# Designing a nanobody against a Hyperthermus butylicus regulator

The target is an HTH-type transcriptional regulator from Hyperthermus butylicus.

Target sequence: MIAKTSGRNGGSTASSQAAGGPEVVLGEGVLDDRDKAILHLLAREGVIGVSEIARRLALGKSVVWRKLQKLTAMGLVERVVVNGRPLYRLRPVEEPRN

Starting nanobody, numbered sequentially: QVQLVESGGGLVQAGGSLRLSCAASGYTSSINRMGWYRQAPGKERELVAGILVRLGIPYYADSVKGRFTISRDNAKNTVYLQMNSLKPEDTAVYYCAAREFGPGSTSYWGQGTQVTVSS

The predicted pose of the binder on its target:
Amino acid sequence: MIAKTSGRNGGSTASSQAAGGPEVVLGEGVLDDRDKAILHLLAREGVIGVSEIARRLALGKSVVWRKLQKLTAMGLVERVVVNGRPLYRLRPVEEPRN
Amino acid sequence: QVQLVESGGGLVQAGGSLRLSCAASGYTSSINRMGWYRQAPGKERELVAGILVRLGIPYYADSVKGRFTISRDNAKNTVYLQMNSLKPEDTAVYYCAAREFGPGSTSYWGQGTQVTVSS
Repeated sequence: MIAKTSGRNGGSTASSQAAGGPEVVLGEGVLDDRDKAILHLLAREGVIGVSEIARRLALGKSVVWRKLQKLTAMGLVERVVVNGRPLYRLRPVEEPRN
Repeated sequence: QVQLVESGGGLVQAGGSLRLSCAASGYTSSINRMGWYRQAPGKERELVAGILVRLGIPYYADSVKGRFTISRDNAKNTVYLQMNSLKPEDTAVYYCAAREFGPGSTSYWGQGTQVTVSS
């Protein structure tokens, strides 16, 4: 199975955070082994792209991209554009400014 | 509300070690990331180390990799920063920080603890 997708510019940081969010806390219970492998790889490498993640983990690029979107939506990962290329890293405690 | 209290700072000679602690209290169930930042006089605050608290996955700034270790004691809601092989360049106020799950979530900061590394 072959799938190809490109990421989007991430890092929606524009405005101030609202206090006291209503969001349900999600832990590792919704993460599978592939999700965790991606998180560990990002922790080691810092900033890395979909193609390299896919190669390192022997996963399809579309699988990696989809998992990165999930991890980004969960606030665990963020997208960073470097020289026009979308890369990913673990989201820091302090939000970076765009 | 979450409150963070740092401790363990002090004066140490280069090559020495210190262990910082950050105790979190209050409604901590929504916190999914904790970490340490530092700020030297005249410099911007910078990341030192962070941890995905439920998963236990640590990450580090390049300048401290191999020398500093972040860890967490789930039973005490406490995060530690073990700092080894300290250098004068590590001199700064160290702040504990925590963030709730989700985009646009609330972050919390401690008051800071001074670390001074003499040459």

Every structure and outcome here is a computed prediction, untested by experiment.

## 1. N32A, R33T

Q: In the binder's CDR1, Asn32 grazes target Met74 and Leu76, while Arg33 hydrogen-bonds to target Gly75's backbone and lies against target Arg91. Do N32A and R33T weaken binding?

A: No, predicted binding is far stronger, and this candidate becomes the baseline. Thr33 packs on target Val93, and binder Arg99 gains a hydrogen bond to target Pro92's backbone. Removing a positive charge beside Arg91 may help, though neither replacement is tested alone.

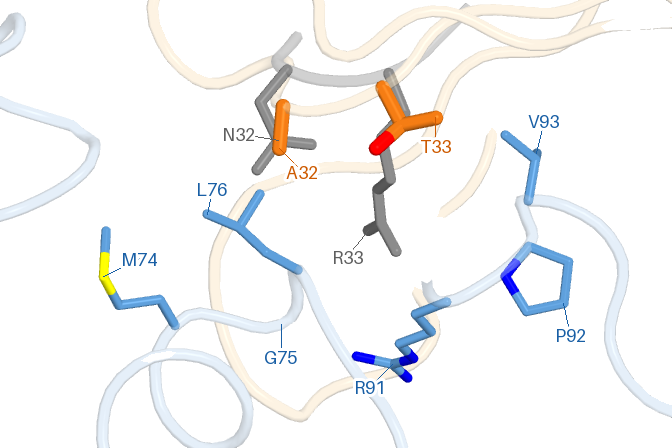
R33T and N32A near target Leu76, Arg91 and Val93, with old side chains gray, new ones orange and target residues blue. The close-ups each come from a single predicted structure, whose polar contacts are dashed; the description keeps to bonds found in a majority of the models.

## 2. P58A, R99G, S105L, S107Y

Q: In CDR3, Arg99 rests on target Arg91 and Val93 and bonds to Pro92. Binder Pro58, Ser105 and Ser107 brush target Ala43, Arg91 and Val93, respectively. How do these replacements change affinity?

A: Predicted affinity falls sharply. Tyr107 engages target Arg91, Val93 and Glu94, but Gly99 has no lasting contact. Losing Arg99's grip plausibly outweighs the gain.

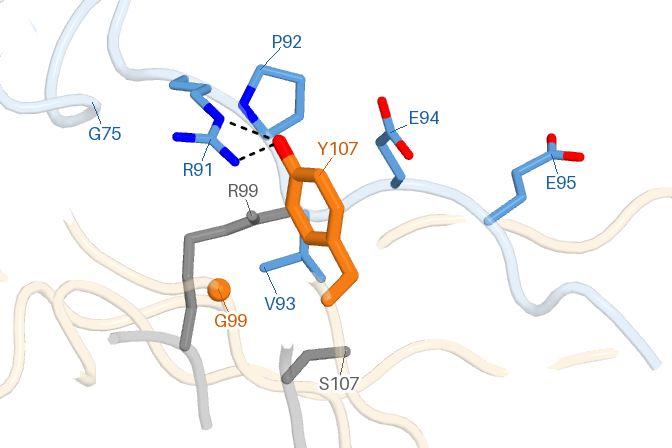
R99G and S107Y beside target Arg91 through Glu94.

## 3. A32L, L52D, L55N, P58V

Q: CDR2's Leu52 and Leu55 pack on target Leu39 and Leu31; binder Ala32 and Pro58 make only glancing contacts. Does this candidate beat the baseline?

A: No, predicted binding weakens greatly, and no reliable pose emerges. Charged and polar side chains probably suit those greasy target leucines poorly.

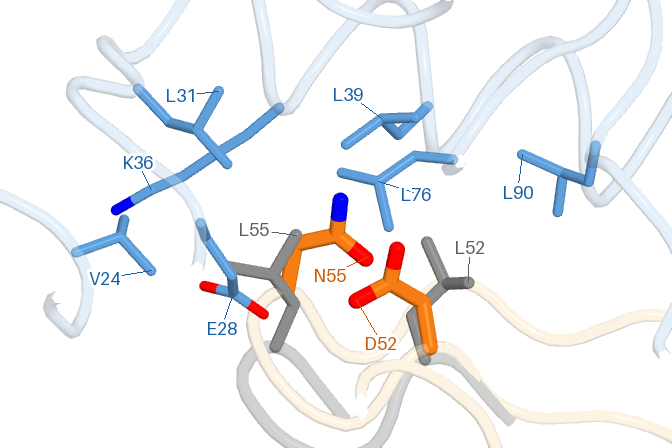
L55N and L52D, overlaid on the baseline pose, near target Leu31 and Leu39.

## 4. G102Q, S105W

Q: In CDR3, Gly102's backbone hydrogen-bonds to target Met74 and Arg91, which Ser105 skims. Does this pair help, hurt or do neither?

A: It hurts badly in the prediction. Trp105 packs on target Gly75 and Arg91, but Gln102 disengages and binder Gly104 loses its bond to Arg91. The loop may need glycine's flexibility at 102.

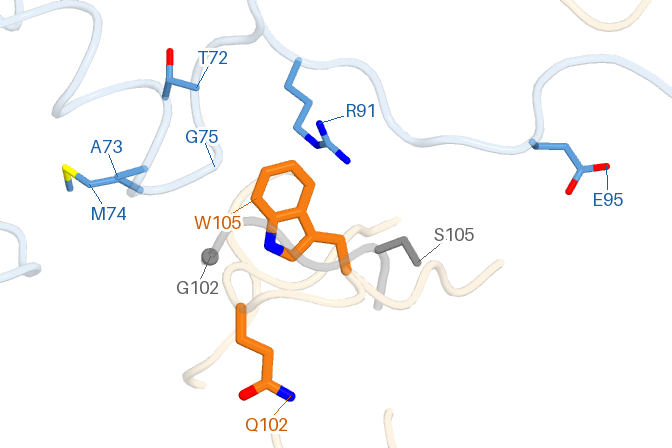
G102Q and S105W near target Met74, Gly75 and Arg91.

## 5. A32F, Y59G

Q: Binder Ala32 grazes target Leu76, and Tyr59 covers target Ala43 and Leu90. Is this candidate a weaker binder?

A: Yes, far weaker as modelled, with no trustworthy pose. Glycine presumably leaves that hydrophobic patch bare, and Phe32 may be too bulky.

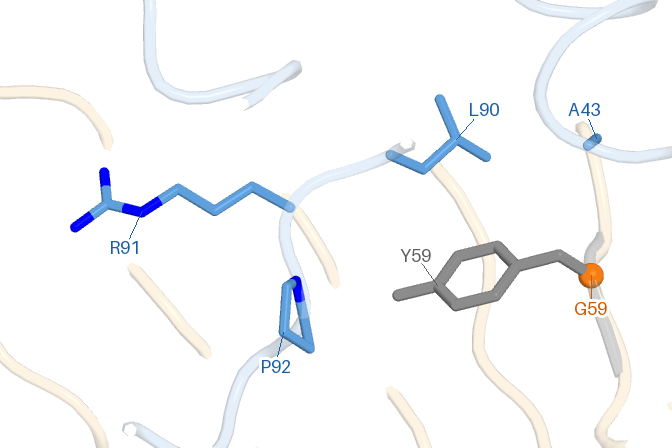
Y59G, overlaid on the baseline pose, near target Ala43 and Leu90.

## 6. G104S

Q: Binder Gly104 hydrogen-bonds through its backbone to target Arg91. What does G104S do to affinity?

A: Predicted affinity holds about steady, so the baseline stays. Serine keeps the same bond, which needs no particular side chain.

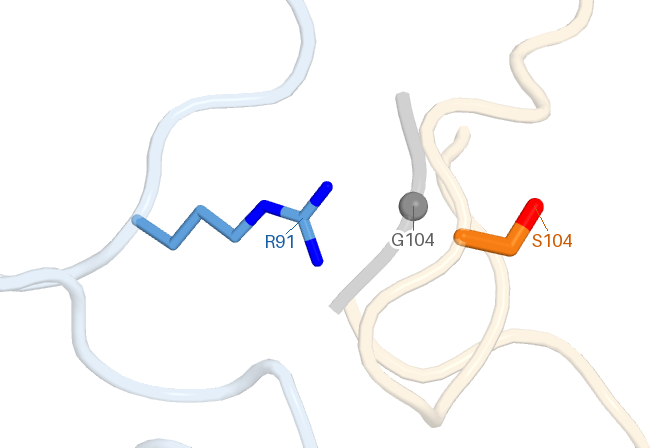
G104S beside target Arg91.

## 7. L52F, F101W

Q: Binder Leu52 sits on target Leu39, and Phe101 on target Gly27, Glu28 and Leu76. Do larger side chains strengthen binding?

A: No, predicted binding weakens markedly. Phe52 trades Leu39 for target Leu76 and Leu90, and Trp101 adds target Met74. Binder Arg99 swaps its bond from target Pro92 to Gly75, and Gly104's bond disappears. The bulk may disturb the fit.

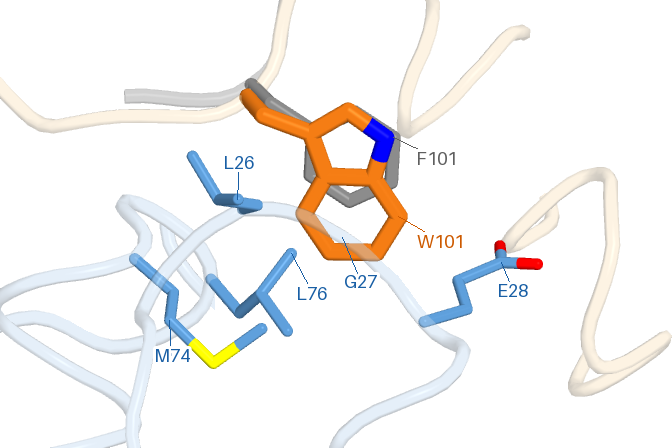
F101W among target Gly27, Glu28, Met74 and Leu76.

## 8. F101W, S107L

Q: Binder Phe101 has those same contacts, and Ser107 brushes target Val93. How should we rate F101W with S107L?

A: It hurts predicted binding severely, leaving no dependable pose. Both Trp101 candidates fare poorly, which suggests tryptophan is oversized here without proving it.

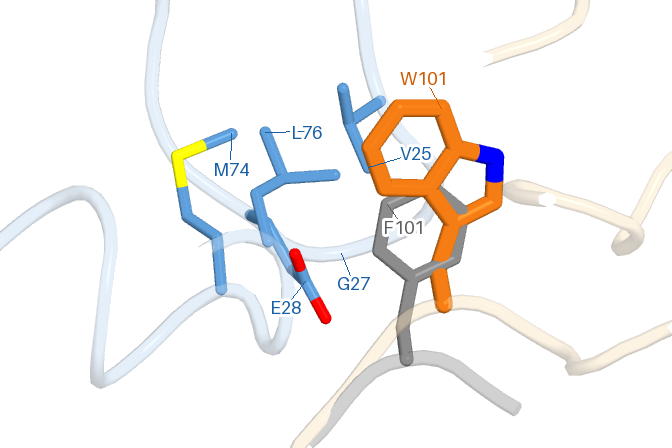
F101W near target Gly27, Glu28 and Leu76.

## 9. T33Q, G102I

Q: Binder Thr33 packs on target Val93, and Gly102 bonds to target Met74 and Arg91. Do these replacements weaken binding?

A: Yes, the prediction is much weaker. Gln33 bonds to target Arg91's backbone, but Ile102 loses glycine's bonds, and binder Gly104's goes too. A branched side chain probably distorts the loop.

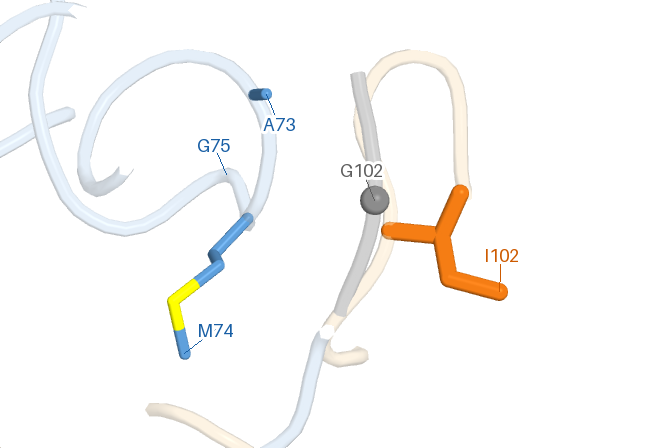
G102I beside target Ala73, Met74 and Gly75.

## 10. A98I, S107G

Q: CDR3's Ala98 and Ser107 both lightly touch target Val93. How does affinity respond to this pair?

A: Predicted affinity drops steeply, and the pose becomes uncertain. Such faint contacts do not explain it; the loop's own shape may suffer.

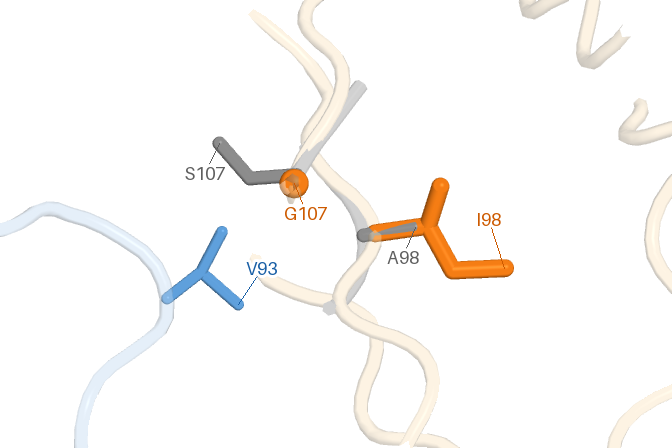
S107G and A98I, overlaid on the baseline pose, near target Val93.

## 11. R54I, L55M, G102N, S105L

Q: Binder Arg54 and Leu55 lie against target Glu28 and Leu31, Gly102 bonds to target Met74 and Arg91, and Ser105 skims Arg91. Does stronger binding result?

A: No, modelled binding is far weaker. The pose shifts: Ile54 takes over target Leu31, and Met55 moves to target Lys36, Leu39 and His40. Asn102 keeps the Met74 bond, but neither it nor binder Gly104 holds Arg91. The blame cannot be apportioned.

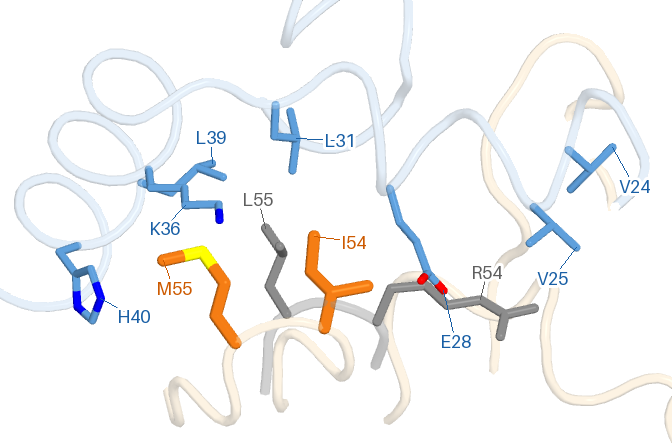
L55M and R54I near target Glu28, Leu31, Lys36, Leu39 and His40.

## 12. F101Y

Q: Binder Phe101 packs on target Gly27, Glu28 and Leu76. Is adding a hydroxyl helpful, harmful or neutral?

A: It helps predicted binding, and F101Y joins the baseline. Tyr101 keeps only Leu76, while binder Arg99 gains a bond to target Gly75's backbone. The ring may settle the loop better, though that bond also appears in candidate 7 and cannot guarantee a gain.

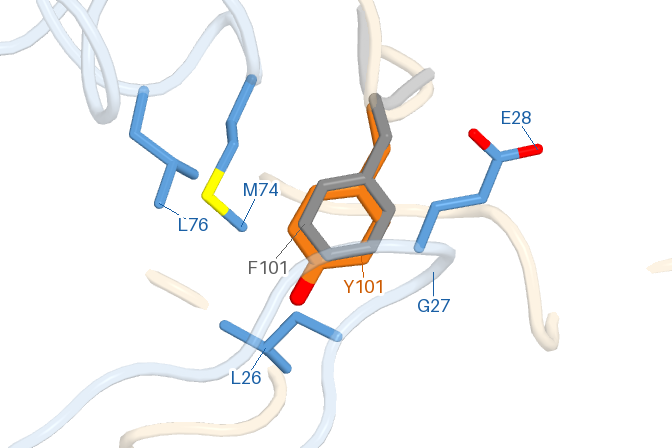
F101Y near target Gly27, Glu28 and Leu76.

## 13. T33M

Q: Binder Thr33 now only grazes target Val93. Does T33M weaken binding?

A: Yes, predicted binding is weaker, even though Met33 packs on target Leu76, Arg91 and Val93. Long side chains may crowd this spot, which would fit the arginine and glutamine results too.

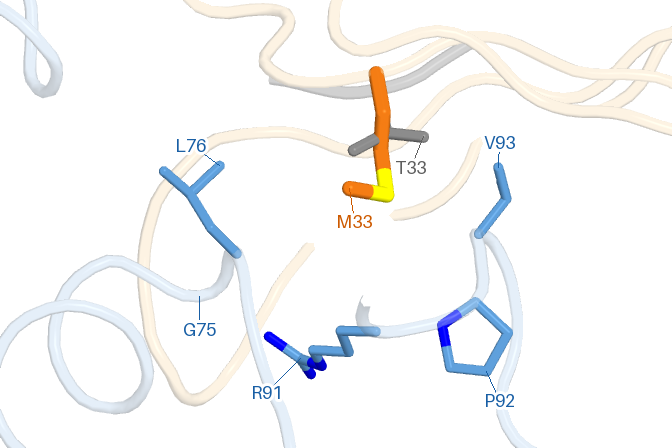
T33M among target Leu76, Arg91 and Val93.

## 14. L55Y, A98V, R99W, S107Y

Q: Binder Leu55 touches target Leu31, and Ala98 brushes target Val93. Arg99 bonds to the target backbone at Gly75, Arg91 and Pro92, as Ser107 does at Glu94. What happens to affinity?

A: Predicted affinity plunges, and no convincing pose remains. Tryptophan probably cannot reproduce arginine's hydrogen bonding, though every replacement here adds bulk.

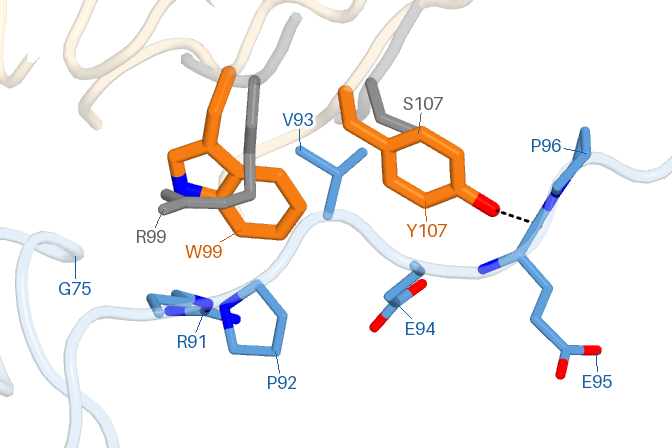
R99W and S107Y near target Gly75 and Arg91 through Glu94.

## 15. R54E, G104Y, S105G, S107N

Q: Binder Arg54 now lacks a stable contact, Gly104 bonds to target Arg91, Ser105 skims target Arg91 and Glu94, and Ser107 bonds to Glu94's backbone. Does this candidate bind more strongly?

A: Yes, stronger binding is predicted, and all these replacements enter the baseline. In a shifted pose, Glu54 meets target Gly27, and Asn107 keeps the Glu94 bond while packing on target Val93 and Glu94. That packing may contribute. Tyr104 and Gly105 make no steady contact and Gly102 releases Arg91, so those earlier Arg91 bonds appear dispensable.

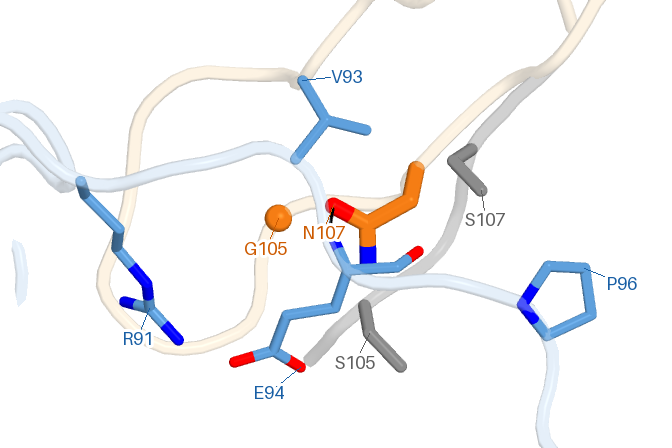
S107N and S105G near target Arg91, Val93 and Glu94.

## 16. A32N, Y101A

Q: Binder Ala32 grazes target Leu76, and Tyr101 now packs on target Met74 and Leu76. How does this pair rate?

A: It hurts predicted binding greatly. The pose moves, and Asn32 reaches Leu76, but Ala101 hardly touches Met74 and binder Arg99 loses its bond to target Gly75. Removing the ring is the likely cost.

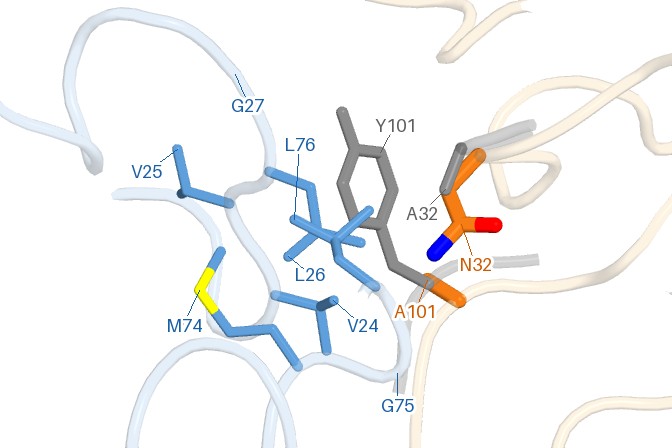
Y101A and A32N near target Met74, Gly75 and Leu76.

## 17. L52N

Q: Binder Leu52 still rests on target Leu39. Does L52N make a weaker binder?

A: Yes, far weaker in the model, with no credible pose. Asparagine is similar in size but polar, so hydrophobic packing seems to matter here.

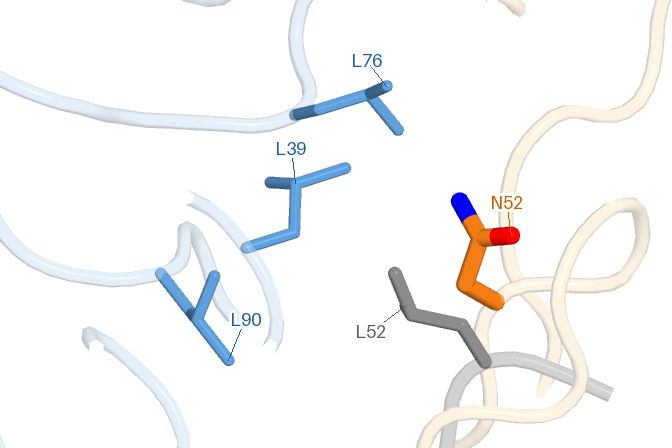
L52N near target Leu39, Leu76 and Leu90.

## What this target wants

Candidate 15 is the best overall, carrying N32A, R33T, R54E, F101Y, G104Y, S105G and S107N. Its interface is confidently modelled, and its predicted binding far exceeds the starting design's.

Final sequence: QVQLVESGGGLVQAGGSLRLSCAASGYTSSIATMGWYRQAPGKERELVAGILVELGIPYYADSVKGRFTISRDNAKNTVYLQMNSLKPEDTAVYYCAAREYGPYGTNYWGQGTQVTVSS

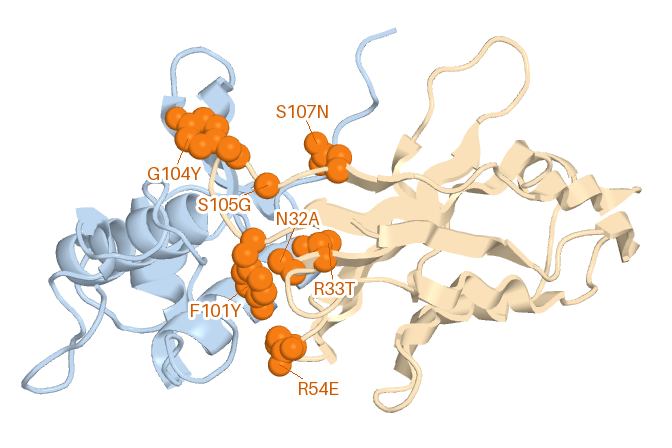
The final complex, with the target pale blue, the binder pale orange and changed side chains as orange spheres.

The predictions favor a hydrophobic CDR2, with Leu52 on target Leu39, Leu55 on Leu31 and Lys36, Ile57 on His40, and Tyr59 on Ala43 and Leu90. In CDR3, they favor Tyr101 over target Met74 and Leu76, with Arg99 and Gly102 hydrogen-bonding to the target backbone. Binder Asn107 and the untested framework residues Tyr37 and Trp109 hold the target stretch from Val93 to Pro96.

Small side chains look best at binder positions 32 and 33, while 104 appears tolerant. The predictions discourage polar residues at 52, long ones at 33, tryptophan or alanine at 101, and replacing Arg99 or Gly102, although most of these lessons rest on combined replacements. Extra contact alone is a poor guide to predicted affinity.